The starting design is a nanobody modelled against the sulfurtransferase TusA, where it lies across a face of β-strands and holds the target's N-terminal loop. Every structure and outcome here comes from computational prediction, and no binding has been measured.

Target sequence: MSDGFVPKSFHYDLKGLKCPLPALKTGKRLAELAPGSLLTVETTDPLAVIDIPHLCQQDGHRLIESEKTESGHRFVIARS

Starting nanobody: QLQLQESGPGLVKPSETLSLTCTVSGGSSSKNIIVWGWIRQPPGKGLEWIGHIINNVFPDYNPSLENRVTISVDTSKNQFSLKLSSVTAADTAVYYCARARISKRTHGTSVVRGQGTLVTVSS

Residues are numbered sequentially along each chain, not by an antibody scheme. The target's Phe5 sits among the binder's Ile39, Trp49, His52, Ala98 and Ala100. On the strands, the binder's CDR1 touches target Leu38 and Val76, while CDR2 meets target Arg62, Ile64 and Glu65. CDR3 reaches from the target's N-terminal residues across to its Glu65 and Glu67. Each mutant of the nanobody is compared with the baseline, meaning the best design so far.

Q: The binder's His107, in CDR3, hydrogen-bonds to target Ser9 and rests against Ser9, Phe10 and His11. What does His107→Leu do?

A: It is predicted to strengthen binding and becomes the baseline. Leucine stays against target Ser9 and Phe10, giving up the hydrogen bond and His11, while binder Ile54 gains target Leu38. The bond appears dispensable, and a smaller side chain may fit this strand more easily.

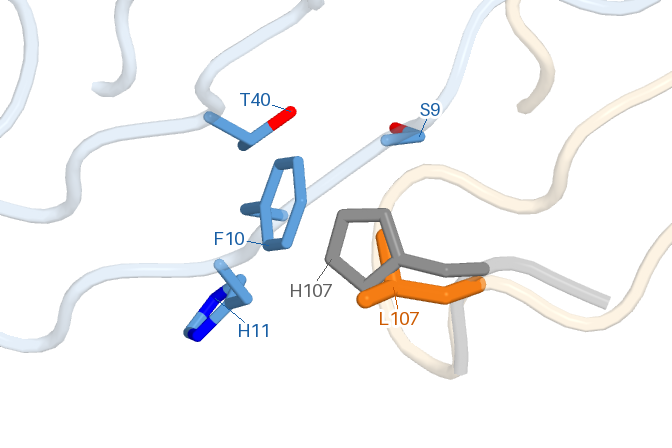
His107→Leu beside target Ser9, Phe10 and His11, with the old side chain gray, the new one orange and target residues blue. Dashes in these pictures mark polar contacts in a single prediction; only those that persist from model to model count as bonds in the text.

Q: Phe58 in the binder's CDR2 leans on target Arg62. How does Phe58→Tyr, which adds a hydroxyl to the ring, compare?

A: This mutant ranks higher and is carried forward. Tyrosine keeps target Arg62 and also reaches Ile64 and Ala78. It forms no new hydrogen bond, so the benefit probably comes from covering more of the strand surface.

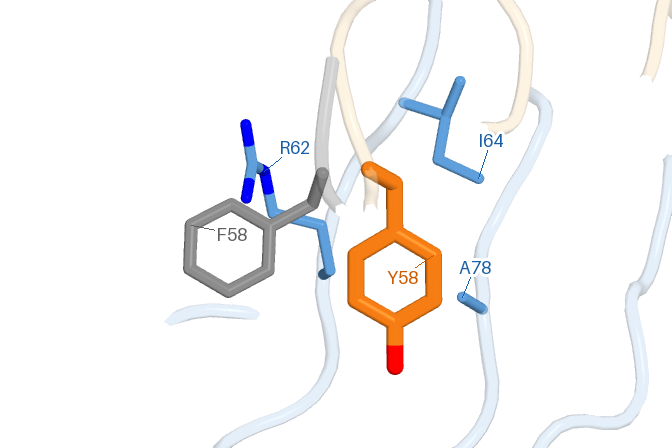
Phe58→Tyr with target Arg62, Ile64 and Ala78.

Q: In this baseline, the binder's Val35 in CDR1 touches target Phe5 and Pro7. What follows from Val35→Leu?

A: Predicted binding weakens, so valine stays. Leucine touches only target Pro7. Binder Ile54 also loses target Leu38, and the backbone of binder Val57 loses a hydrogen bond to target Arg62. The longer side chain may nudge the neighbouring CDR2 out of position.

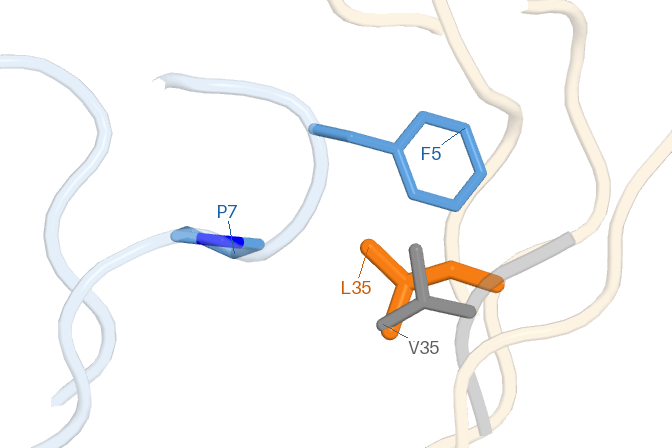
Val35→Leu near target Phe5 and Pro7.

Q: The binder's His52, in CDR2, lies against target Phe5 and Pro7 and hydrogen-bonds to the backbone of Phe5. How does His52→Ile fare?

A: It ranks lower and is set aside. Isoleucine retains the nonpolar contacts but cannot make the hydrogen bond. Binder Trp49 and Ile102 lose target Gly4 and Pro7 respectively, and binder Val57 loses its backbone bond to target Arg62. Histidine probably helps hold the loop in place by pairing with its backbone.

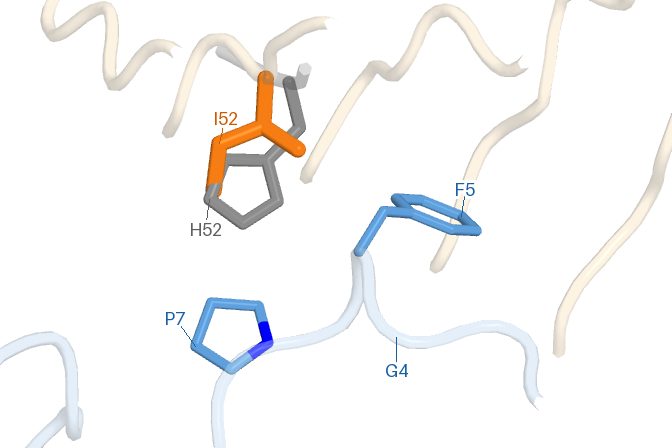
His52→Ile alongside target Gly4, Phe5 and Pro7.

Q: Val57 in the binder's CDR2 hydrogen-bonds through its backbone to target Arg62. What happens when Val57→Glu puts a negative charge there?

A: The substitution is predicted to weaken binding and is not kept. Glutamate makes no lasting contact with the target. Binder Tyr58 gains a hydrogen bond to the backbone of target Leu63, and the backbone of binder Pro59 bonds to target Arg62, but binder Ile54 and Tyr58 lose target Leu38 and Ala78 respectively. CDR2 seems to shift at the expense of its packing, and the nearby opposite charge yields no salt bridge.

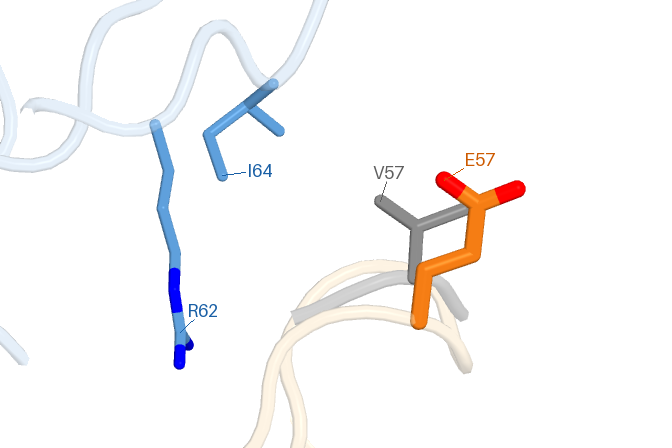
Val57→Glu with target Arg62 and Ile64.

Q: The binder's Tyr58 now spans target Arg62, Ile64 and Ala78. Where does Tyr58→Asn rank?

A: Lower than the baseline, which keeps tyrosine. Asparagine offers only a hydrogen bond from its backbone to target Arg62. Taken with the phenylalanine comparison, this suggests that the site rewards broad coverage, which a short polar side chain cannot supply.

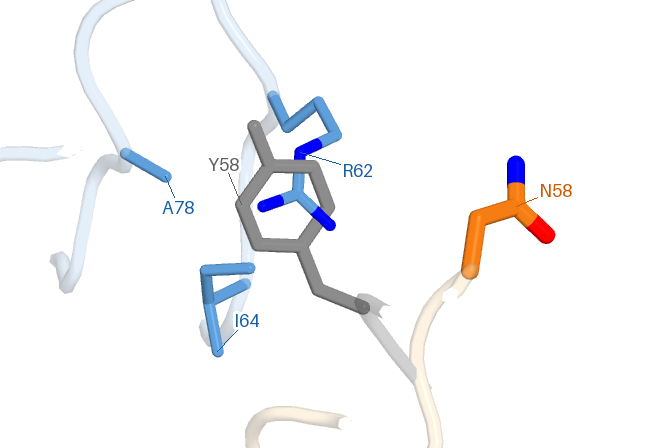
Tyr58→Asn beside target Arg62, Ile64 and Ala78.

Q: Asn55 in the binder's CDR2 touches target Ile64 and hydrogen-bonds to target Glu65. What is the effect of Asn55→Gln, the same amide on a longer arm?

A: Binding is predicted to strengthen, and glutamine joins the baseline. Its partners are the same as before. Elsewhere, binder Val35 loses target Phe5, and binder Lys104 comes near the like charge of target Arg74. These contacts do not explain the gain, though the extra length might ease the hydrogen bond's geometry.

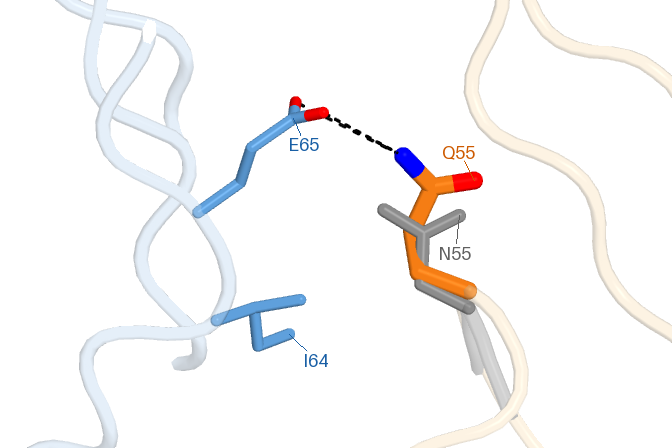
Asn55→Gln next to target Ile64 and Glu65.

Q: The binder's Ile54 in CDR2 sits against target Leu38 and Ile64. In its CDR3, Arg105 only grazes target His11, and Gly108 has no stable partner. How does Ile54→Val/Arg105→Leu/Gly108→Lys perform?

A: The triple mutant ranks higher, and all three substitutions are kept. Val54 preserves the isoleucine's contacts, Leu105 settles against target His11 and Glu42, and Lys108 remains unengaged. Binder Lys104 no longer has its charge close to target Arg74, while binder Val111 leaves target Met1. The leucine's new packing is a plausible contributor, but credit cannot be divided among substitutions made together.

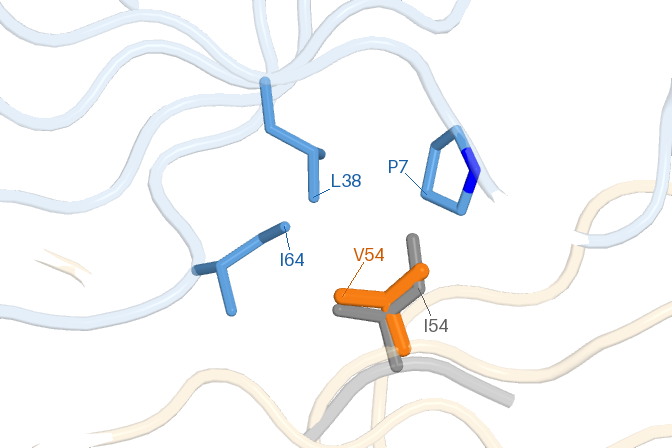
Ile54→Val with target Pro7, Leu38 and Ile64.

Q: Gly37, at the end of the binder's CDR1, has only a faint contact with target Phe5. What does Gly37→Tyr bring?

A: A large predicted weakening of binding, so glycine remains. Tyrosine touches target Phe5, Pro7 and Leu38, but the nanobody sits in a different pose. The original arrangement probably has no room for the ring, and added contacts at one residue can come at the cost of the overall fit.

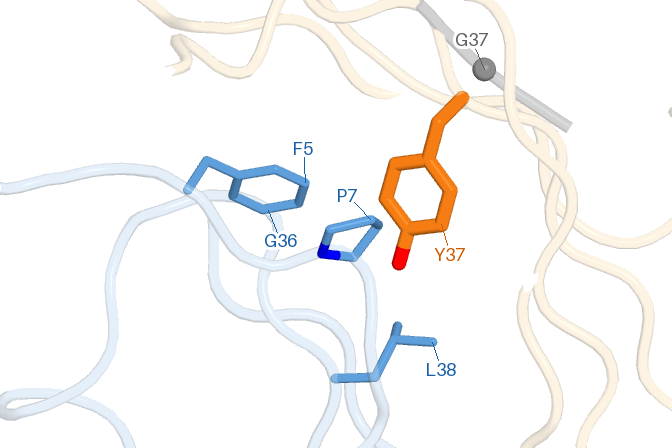
Gly37→Tyr near target Phe5, Pro7 and Leu38, with the old binder laid onto the new pose.

Q: Lys104 in the binder's CDR3 forms salt bridges with target Glu65 and Glu67 and lies along target Arg74 and Val76. How does Lys104→Thr compare?

A: It ranks lower, leaving the baseline unchanged. Threonine merely brushes target His11, Thr40 and Arg74. Binder Ile102 and Thr109 pick up target Val6, and binder Val111 replaces Arg113 against target Met1, while binder Leu105 loses target His11. The new contacts apparently cannot make up for the missing salt bridges.

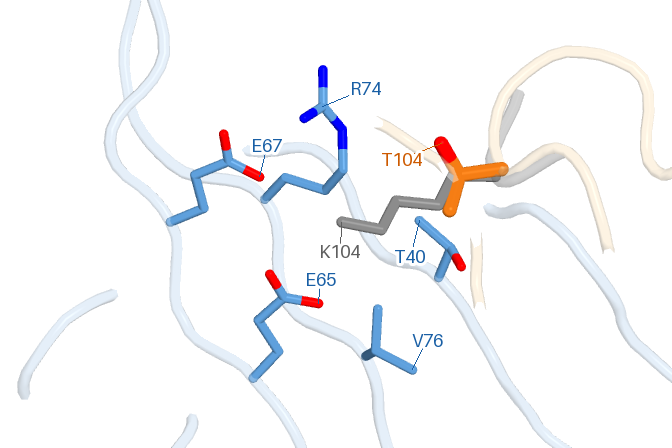
Lys104→Thr among target Thr40, Glu65, Glu67, Arg74 and Val76.

Q: The same binder lysine has both acidic and basic neighbours on the target, in Glu65, Glu67 and Arg74. What if Lys104→Glu reverses its charge?

A: The reversal is predicted to weaken binding and is dropped. Glutamate forms a salt bridge with target Arg74 but sits close to Glu65 and Glu67, and binder Leu105 again loses target His11. Repulsion where there was attraction likely outweighs the new pairing.

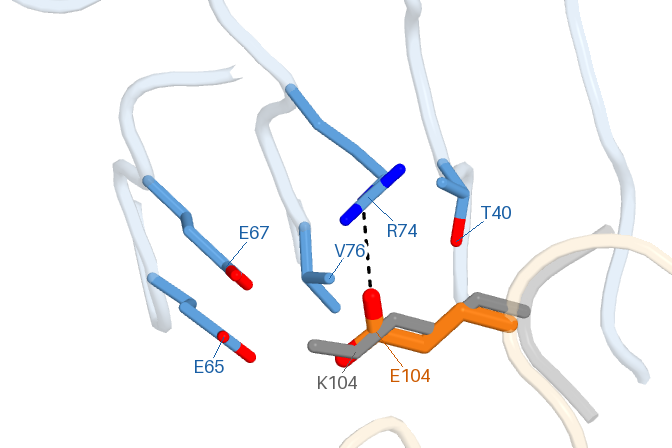
Lys104→Glu with target Glu65, Glu67 and Arg74.

Q: Ser30 in the binder's CDR1 just reaches target Glu67. What comes of Ser30→Met?

A: The ranking is essentially unchanged, and the baseline keeps serine. Methionine rests on target Glu67, and binder Ile102 gains target Val6. Laying a nonpolar side chain against a charged residue may simply offer little.

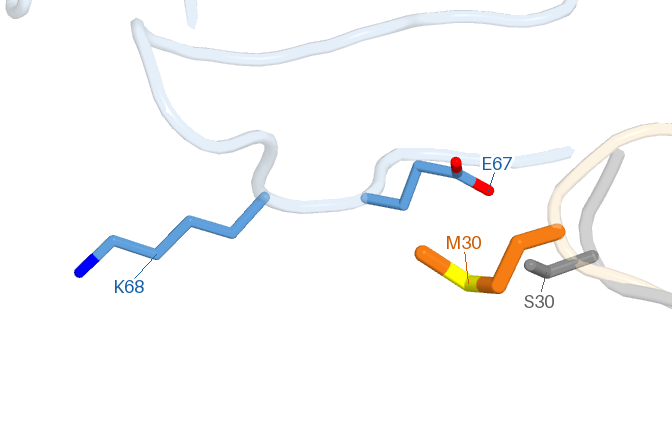
Ser30→Met near target Glu67 and Lys68.

Q: Binder Lys104 offers its charge to target Glu65 and Glu67, while its side chain also runs past target Arg74 and Val76. How does the purely nonpolar Lys104→Leu fare?

A: This mutant ranks lower, so lysine stays. Leucine touches only target Thr40. Binder Ile33 and Leu105 lose target Val76 and His11 respectively, and contacts shift around target Met1 and Val6. With polar, acidic and nonpolar replacements all falling short, a positive charge on a long arm seems to be what matters.

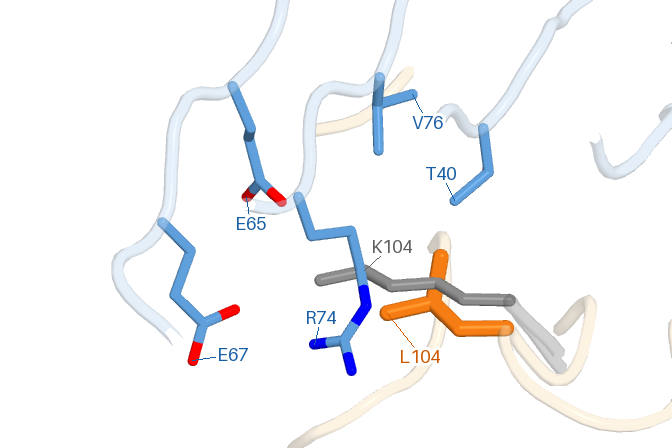
Lys104→Leu beside target Thr40, Glu65, Glu67 and Val76.

Q: Ala100 in the binder's CDR3 places its methyl group against target Phe5. What does Ala100→Leu do?

A: It ranks far lower and is discarded. The prediction gives no reliable arrangement of the complex, so the leucine's contacts cannot be read. A reasonable inference is that it takes up space needed by the target's Phe5.

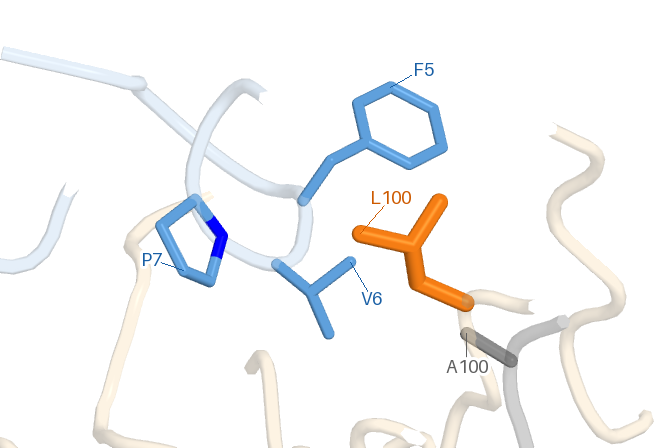
Ala100→Leu with target Phe5, Val6 and Pro7.

Q: The binder's Leu107 lies against target Ser9 and Phe10. Where does the smaller, more polar Leu107→Thr rank?

A: About level with the baseline, which retains leucine. Threonine touches the same target residues, though binder Arg113 loses target Met1. This suggests that leucine's advantage over histidine owes more to size or shape than to being nonpolar.

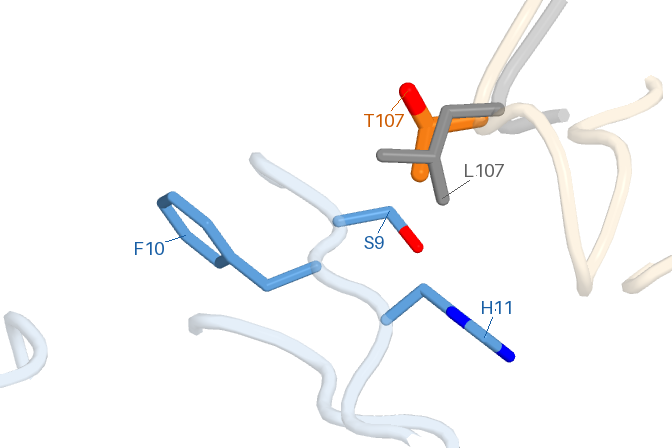
Leu107→Thr next to target Ser9, Phe10 and His11.

Q: In the current baseline, binder His52 hydrogen-bonds to the backbone of target Gly4 and Phe5 and touches Phe5 and Pro7. What is the effect of His52→Glu?

A: It is predicted to weaken binding greatly, and histidine is retained. Glutamate keeps target Phe5 but loses Pro7, and bonds to the backbone of target Val6 instead. Binder Val35 and Ile102 gain target Phe5 and Val6 respectively, while binder Ile39 and Arg113 lose target Met1. Like isoleucine, a charged glutamate cannot donate a hydrogen bond to backbone carbonyls, and burying its charge near a nonpolar ring probably adds a further cost.

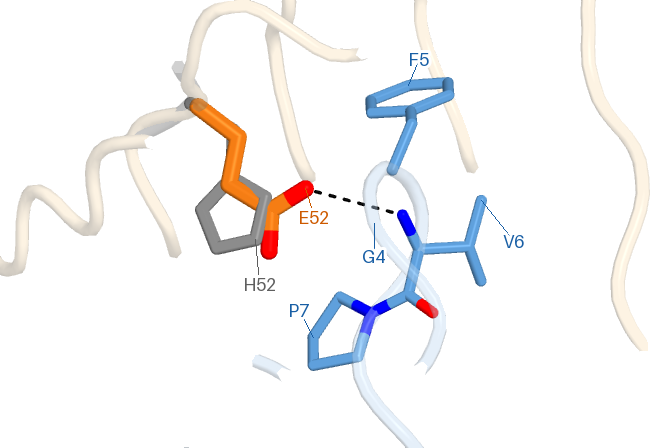
His52→Glu alongside target Gly4, Phe5, Val6 and Pro7.

The best design in the series carries Ile54→Val/Asn55→Gln/Phe58→Tyr/Arg105→Leu/His107→Leu/Gly108→Lys. It ranks far higher than the starting nanobody, and its interface is predicted with confidence.

Final nanobody: QLQLQESGPGLVKPSETLSLTCTVSGGSSSKNIIVWGWIRQPPGKGLEWIGHIVQNVYPDYNPSLENRVTISVDTSKNQFSLKLSSVTAADTAVYYCARARISKLTLKTSVVRGQGTLVTVSS

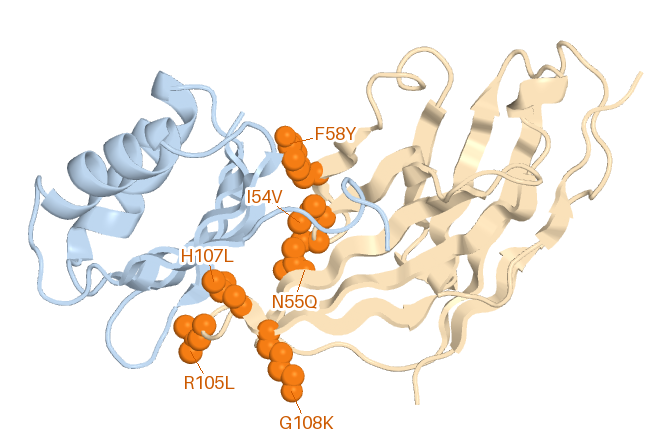
The whole final complex, with the target pale blue, the binder pale orange and the side chains that differ from the start as orange spheres.

Against TusA, the predictions favor a binder that cradles the N-terminal loop without crowding the target's Phe5. That means histidine at binder position 52 to hydrogen-bond to the loop's backbone, with compact residues around it: Val35, Gly37 and Ala100. The binder's Ile39, Trp49 and Ala98 complete this site, although no mutant tests them.

Along the strands, the predictions favor reach and matched charge. Binder Tyr58 covers target Arg62, Ile64 and Ala78, binder Gln55 hydrogen-bonds to target Glu65, and binder Lys104 pairs with target Glu65 and Glu67. Binder position 107 accepts leucine or threonine, while Val54, Leu105 and Lys108 are supported only as a group. The changes to avoid in the binder, by these predictions, are added bulk at positions 35, 37 and 100, acidic side chains at 52, 57 and 104, and the loss of the hydrogen-bond donor at 52, the ring at 58 or the positive charge at 104.